The starting design is a 65-residue minibinder that lays two helices, joined by a loop, against a DUF6985 domain-containing protein from Eubacteriales.

Target sequence: MSKEKFLIWGRAFELNVQYDCYEDEDILPAQKVAFAFFKGEADHILNSDQEIKKYCLENNGAEIGEVIDNIFKYVIPVSIFVKRDEKKHVVAVMCNYKFDIEHGIALLFVNEKLVQIGSQDIVS

Starting binder sequence: MSKKKKKRRIFLKILKEIIKILKIGIWEIIRNSKDPEEDPNYQELEKILQILSLLKQEIEKKLKQ

Here is the predicted structure of the unmutated complex.
Amino acid sequence: MSKEKFLIWGRAFELNVQYDCYEDEDILPAQKVAFAFFKGEADHILNSDQEIKKYCLENNGAEIGEVIDNIFKYVIPVSIFVKRDEKKHVVAVMCNYKFDIEHGIALLFVNEKLVQIGSQDIVS
Amino acid sequence: MSKKKKKRRIFLKILKEIIKILKIGIWEIIRNSKDPEEDPNYQELEKILQILSLLKQEIEKKLKQ
């Protein structure tokens, strides 16, 4: 288990990197490769807070209002989760979410492209 | 499931509820802060949220066993 530094939505975080693996098995080489490609693109694909702000306003606009001035009032990154996949790079940024403490938010990336934002269930 | 395993599962579920309550309290403190990014205590609360989330993940893994 390692910690890595990321710049996310303009702010620095040191996050644990968690690999999806069976209890008795090691991390797949493909998972290490997936993380390396994700880390290499992270500054680019984690720069803009536009999509996460949109998600929060679509789901909790009644509580938030029409504009988010500081995303970190509602969403705090927690960890990086690397799924077990040999064909695709599947990596998620797992976050705490003020309006869903139980399920949080996951930003799911496939081959270094954001494909979905939702609750942690989208990563299972 | 044995009696010991049932007691352990109940304890783990109680811990998850305690973690949820702590997160609610921390978010209320963050909501009531006048200038969260300039308050050093706010940054420590964010770190505590991260730690609580990682602990919850470990509890969930044990509940799946």
């Amino acid at each position: 288990m390692s910690k890595e530094k990321f710049l996310i939505w303009g702010r620095a975080f040191e996050l644990n990197v968690q690999y999806d693996c069976y209890e008795d098995e090691d991390i797949l080489p493909a998972q290490k490769v997936a993380f390396a490609f994700f880390k290499g693109e992270a500054d680019h694909i984690l720069n803009s807070d536009q999509e996460i702000k949109k998600y929060c306003l679509e789901n909790n606009g009644a509580e938030i209002g029409e504009v988010i001035d500081n995303i970190f009032k509602y969403v705090i990154p927690v960890s990086i989760f690397v799924k077990r996949d040999e064909k695709k790079h599947v990596v998620a940024v797992m976050c705490n979410y003020k309006f869903d403490i139980e399920h949080g938010i996951a930003l799911l990336f496939v081959n270094e492209k954001l494909v979905q934002i939702g609750s942690q269930d989208i990563v299972s | 499931m044995s009696k010991k395993k049932k007691k352990r599962r109940i304890f783990l579920k109680i811990l998850k509820e305690i973690i949820k309550i702590l997160k609610i309290g921390i978010w209320e403190i963050i909501r009531n802060s006048k200038d969260p990014e300039e308050d050093p205590n706010y940054q420590e609360l964010e770190k505590i949220l991260q730690i609580l989330s990682l602990l919850k993940q470990e509890i969930e893994k044990k509940l799946k066993q």

On the binder's first helix, W27 nestles among the target's K73, Y74, I76, N96, Y97, K98 and I101, while R31 sits near the similarly charged K98. The second helix follows the target's strands, with binder E46 forming a salt bridge to R11 and binder Q50 hydrogen bonding to the backbone of P77. All structures and binding outcomes here are computational estimates, and none has been measured. Each design is compared with the baseline, the best design up to that point, which at first is the start.

The first design changes Q to L at position 50, L to I at position 54 and Q to R at position 65. The predicted effect is strongly negative, and the start remains the baseline. With no reliable placement for this binder, its contacts cannot be read. Leucine cannot make Q50's side-chain hydrogen bond to the target's P77, which may contribute.

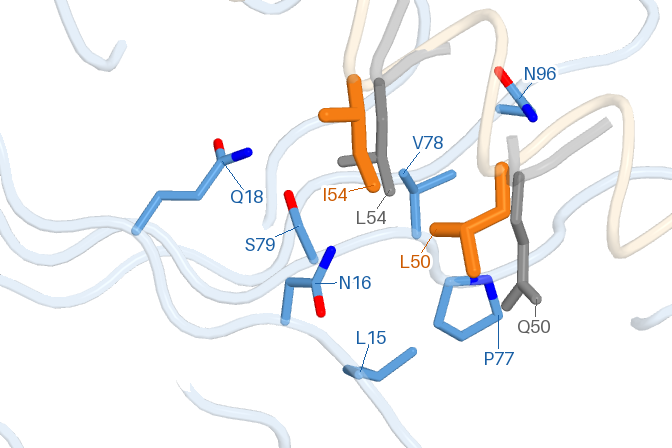
Q to L at position 50 and L to I at position 54 near target P77 and V78, with old side chains gray, new ones orange and target residues blue. Each close-up shows one of several predicted models, with close polar atoms joined by dashes; a bond that most other predictions lack is treated as absent in the text.

Combining E to N at position 46, L to R at position 49 and Q to L at position 50 has a strongly negative predicted effect, so the baseline holds. The binding arrangement is again uncertain. Asparagine gives up the charge that paired with target R11, and arginine brings a long, charged chain beside target N96, but their costs cannot be separated.

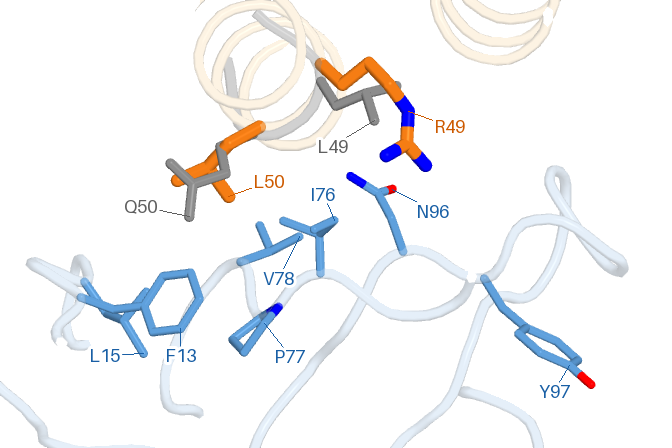
L to R at position 49 and Q to L at position 50, overlaid on the earlier design's pose near target I76, P77 and N96.

For E to Q at position 37, the predicted effect is neutral and the baseline is unchanged. This loop glutamate only grazes the target's N70 and F72, and the glutamine rests against R11 instead. The original charge seems to contribute little.

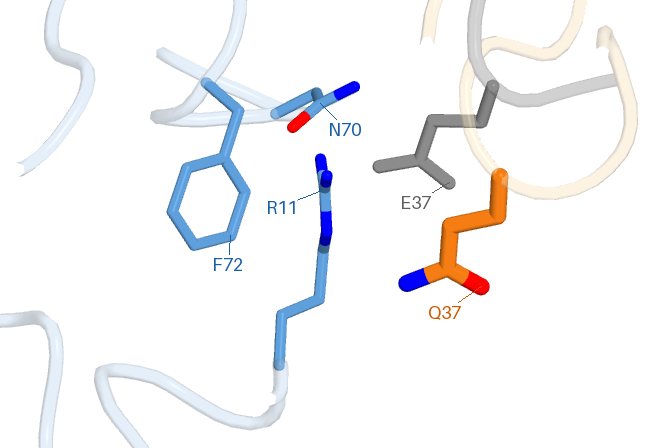
E to Q at position 37, with target R11, N70 and F72.

Next come I to Q at position 24, E to D at position 46 and L to Q at position 54. The predicted effect is negative, and they are dropped. No dependable structure emerges, though the substitutions make the groups touching target I101 and V78 polar and shorten the acid that reached R11.

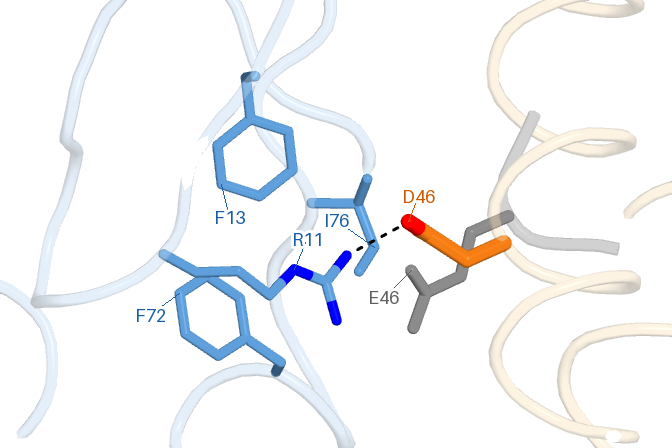
E to D at position 46, with target R11, F13 and I76.

With W to F at position 27 and L to A at position 54, the predicted effect is positive, and this design becomes the baseline. F27 keeps most of tryptophan's target neighbors, including I76, Y97 and I101, while A54 gives up the contact with V78. The smaller side chains may let the helices settle more comfortably, although neither can be credited alone.

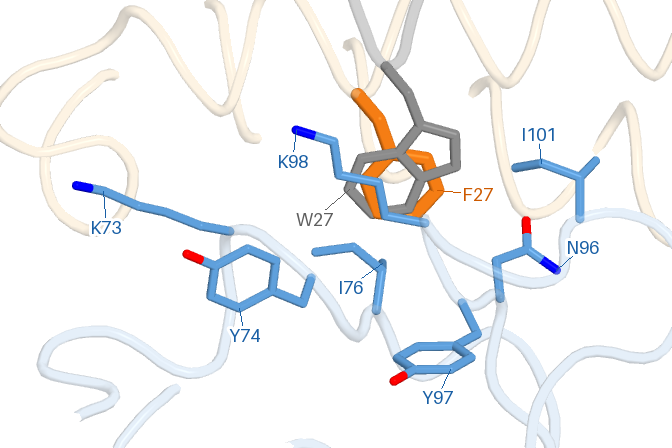
W to F at position 27, among target Y74, I76, N96, Y97, K98 and I101.

Changing R to D at position 31 gives a positive predicted effect and is carried forward. Arginine held a positive charge near the target's K98, whereas aspartate forms salt bridges with K73 and K98. Since this is the only substitution, turning repulsion into attraction is the likely explanation.

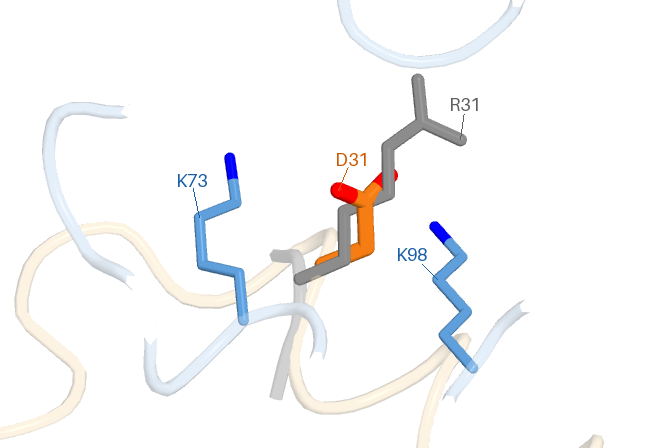
R to D at position 31, with target K73 and K98.

The next design has Q to D at position 43, L to A at position 49 and Q to E at position 57. Its predicted effect is positive, and all three enter the baseline. Position 43, previously unengaged, takes over the salt bridge to target R11 from binder E46. A49 still touches target I76, while E57 loses glutamine's hydrogen bond to Q18. A better-placed acid may help, but the gain belongs to the set.

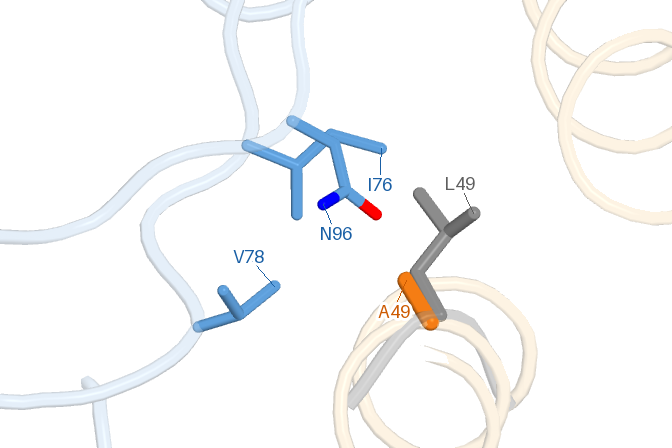
L to A at position 49, with target I76, V78 and N96.

When F to T at position 27 is paired with Y to V at position 42, the predicted effect is strongly negative and the baseline stays. The binder can no longer be placed with confidence. Small, branched side chains probably cannot replace the rings that filled the site around target Y97 and leaned against R11 and F72.

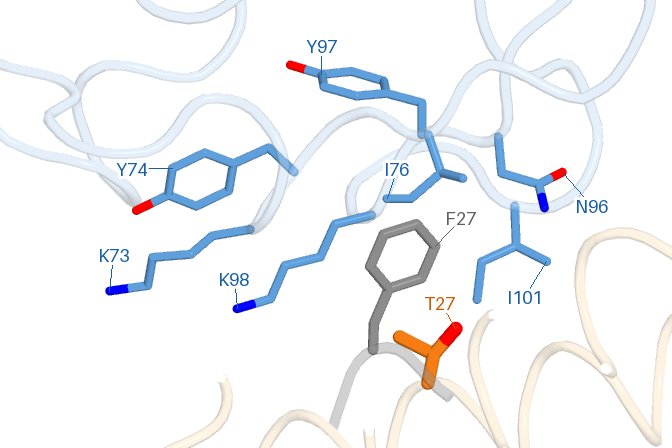
F to T at position 27, among target I76, N96, Y97 and I101.

K to R at position 23 with Q to F at position 50 produces a strongly negative predicted effect, and neither is kept. R23 retains lysine's contacts and adds a hydrogen bond to the backbone of target I101. In the baseline, Q50 bonds to the target's E14 backbone and touches V78, but F50 lies against K3 and N16 instead. The bulky ring may disturb the fit, as binder D31 also loses its bridge to K73.

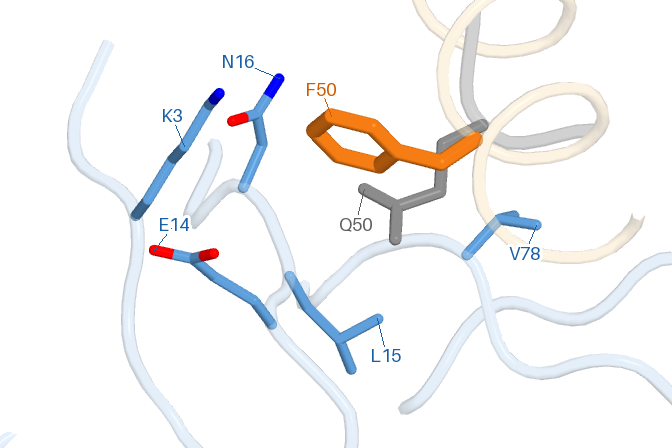
Q to F at position 50, with target K3, E14, N16 and V78.

Three substitutions on the first helix follow: K to Q at position 20, F to L at position 27 and I to M at position 30. The predicted effect is strongly negative, leaving the baseline in place. No trustworthy arrangement is found. Leucine may fill F27's site less well than a flat ring, though the residues touching target I101 and K73 change too.

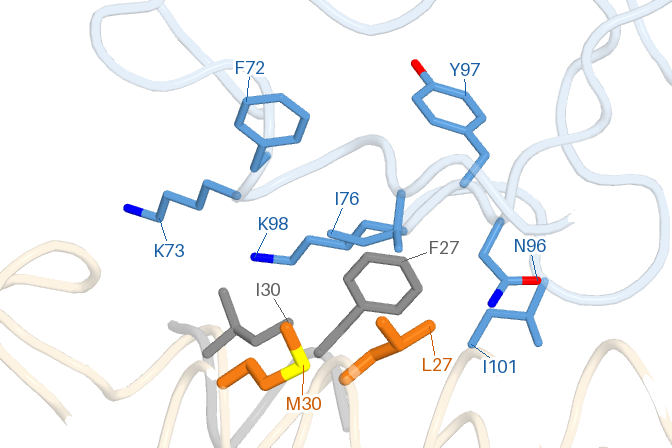
F to L at position 27 and I to M at position 30, near target K73, I76, Y97 and I101.

For D to Y at position 35, A to Y at position 49 and S to G at position 53, the predicted effect is strongly negative, and the design is set aside. Its position on the target is unresolved. The original residues hydrogen bond to target N70, touch I76 and hydrogen bond to N96, respectively. Tyrosine may be too large for alanine's space.

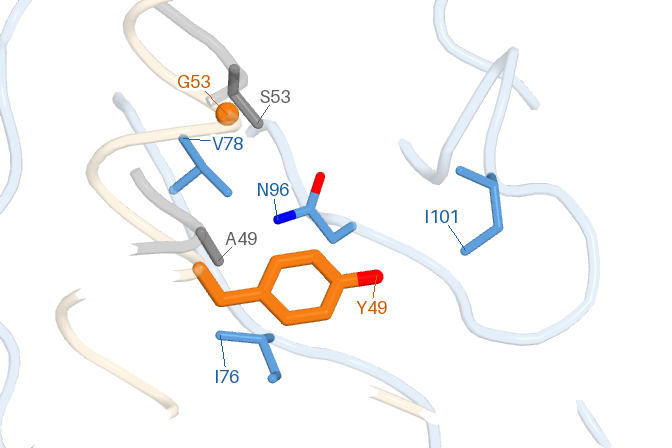
A to Y at position 49 and S to G at position 53, near target I76, V78 and N96.

On its own, P to V at position 36 has a neutral predicted effect, so proline stays. Valine keeps the contact with target K73 and loses the one with N70, suggesting that this loop tolerates either compact, nonpolar residue.

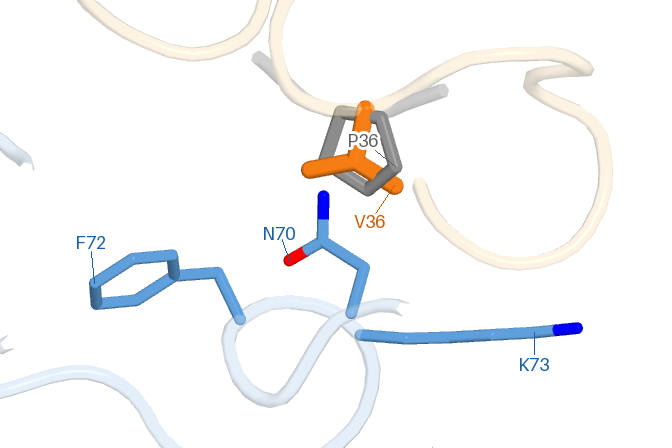
P to V at position 36, with target N70, F72 and K73.

The predicted effect of I to K at position 24, E to M at position 44 and Q to M at position 50 is also neutral, and the baseline stands. K24 still touches target I101, and position 44 remains unengaged. M50 exchanges the E14 backbone bond for contacts with L15 and N16 while keeping V78. Flexible, nonpolar packing may therefore compensate for that hydrogen bond.

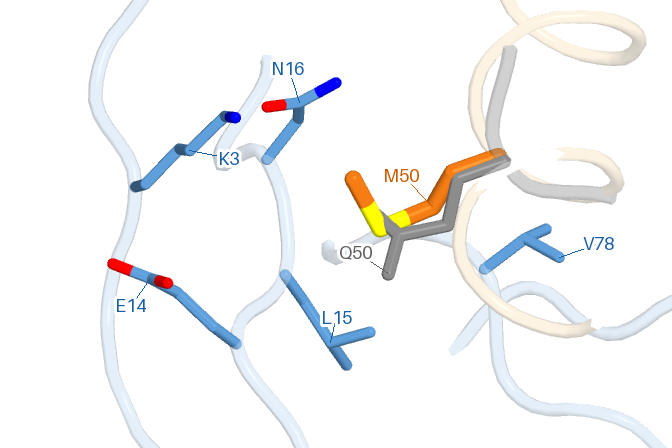
Q to M at position 50, with target E14, L15, N16 and V78.

Shortening E to D at position 37 has a positive predicted effect and sets a new baseline. Glutamate lay against target F72, but aspartate forms a salt bridge with R11 and a hydrogen bond with N70. The backbone of binder P36 also bonds to R11, although D31's bridge to K73 is lost. Since glutamine made no difference here earlier, the benefit probably comes from where the shorter chain holds its charge.

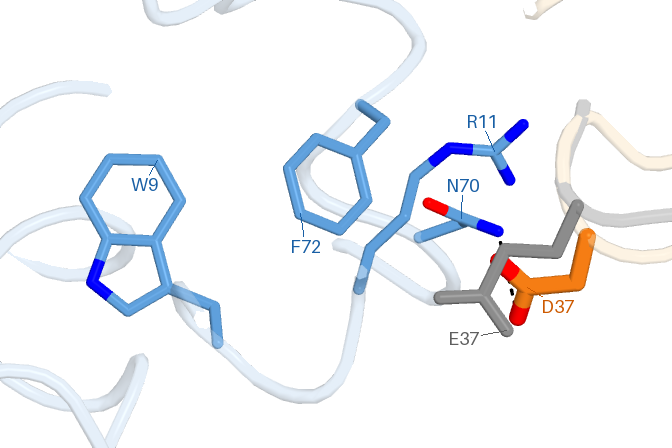
E to D at position 37, with target R11, N70 and F72.

Together, N to F at position 32, P to V at position 36 and S to G at position 53 have a strongly negative predicted effect and are discarded. The modelled complex is too uncertain to explain why. Valine was tolerated earlier, but proline now sits in a loop tied to target R11, and that tolerance may not carry over.

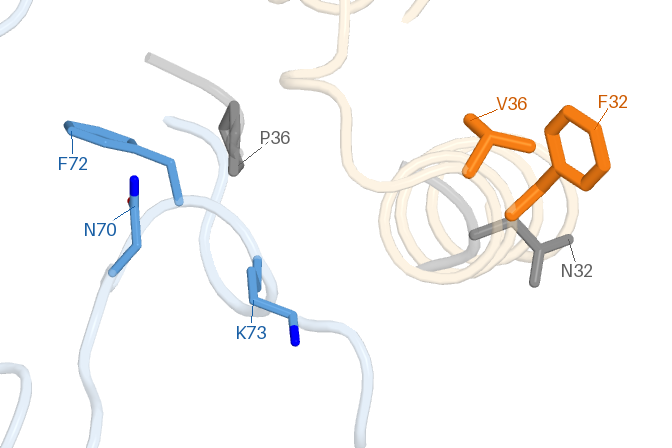
P to V at position 36 and N to F at position 32, overlaid on the earlier design's pose near target N70, F72 and K73.

With E to N at position 46 alone, the predicted effect is negative, so glutamate remains. Asparagine still touches target F13 and bonds to the P77 backbone, but it loses I76. Binder D37 also loses its salt bridge to R11, and D35 its hydrogen bond to N70, suggesting that the change unsettles the loop.

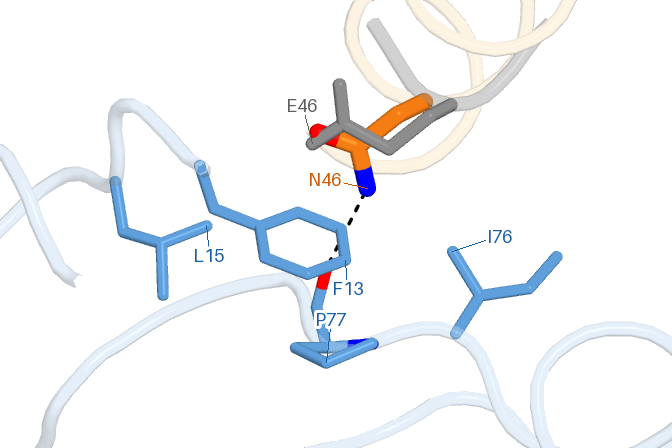
E to N at position 46, with target F13, I76 and P77.

Another design makes K to L at position 23, E to K at position 46 and S to G at position 53. The predicted effect is positive, and it becomes the baseline. L23 touches target N96 and I101 as lysine did, without the charge. K46 stays against F13 and reaches the backbone of A12. G53 gives up serine's hydrogen bond to N96, while binder A49's backbone gains one and D31 recovers its bridge to K73. Glycine appeared in two poorer designs, so its effect may depend on the accompanying substitutions.

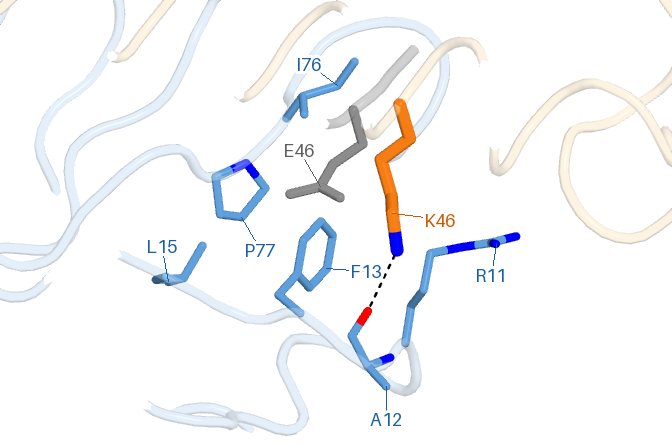
E to K at position 46, with target R11, A12 and F13.

For L to K at position 23, K to M at position 46 and E to Q at position 57, the predicted effect is strongly negative, and the baseline is retained. K23 keeps leucine's neighbors, M46 trades the bond to target A12 for contact with I76, and Q57 bonds to Q18 where glutamate had reached S79. Binder K16 and K20 lose their contacts with E102, and D31 loses K73. These scattered losses suggest a shift across the interface.

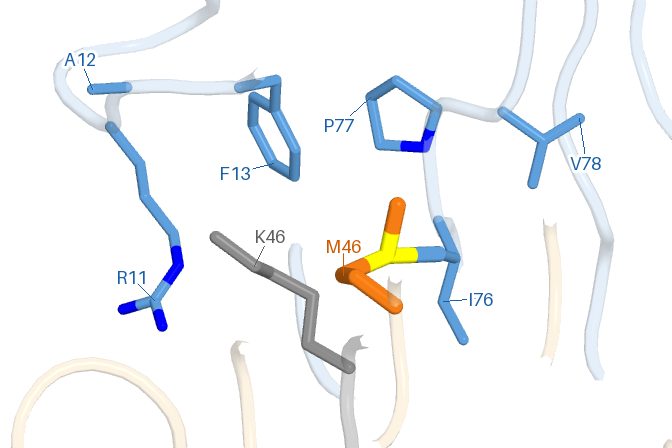
K to M at position 46, with target A12, F13 and I76.

The best design overall is the one that introduced L23, K46 and G53, and it also carries F27, D31, D37, D43, A49, A54 and E57. Its predicted binding is far better than the start's, and its interface is modelled with confidence.

Final binder sequence: MSKKKKKRRIFLKILKEIIKILLIGIFEIIDNSKDPDEDPNYDELKKIAQILGALKEEIEKKLKQ

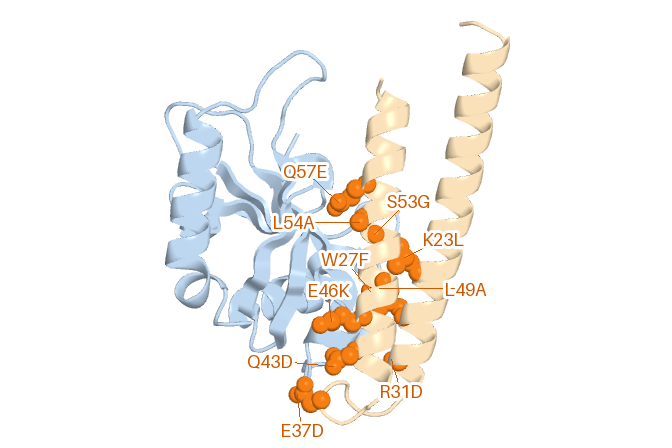
The whole final complex, with the target pale blue, the binder pale orange and side chains that differ from the start as orange spheres.

For this target, the predictions favor an aromatic anchor at binder position 27, preferably phenylalanine, among the target's I76, Y97 and I101, with L23 alongside and another ring, Y42, against R11 and F72. They favor complementary charges around it: aspartate at 31 for target K73 and K98, aspartates at 37 and 43 for R11, and lysines at 16 and 20 for E102. Along the target's strands, they favor a long side chain at binder position 46, with lysine reaching the A12 backbone, glutamine or methionine at 50, and small residues at 49, 53 and 54. They argue against arginine at 31, asparagine at 46, loss of the ring at 27, and bulky replacements at 49 or 50. The evidence is clearest at 31, 37 and 46, where single substitutions changed the predicted outcome, while the other preferences rest on grouped changes or modelled contacts.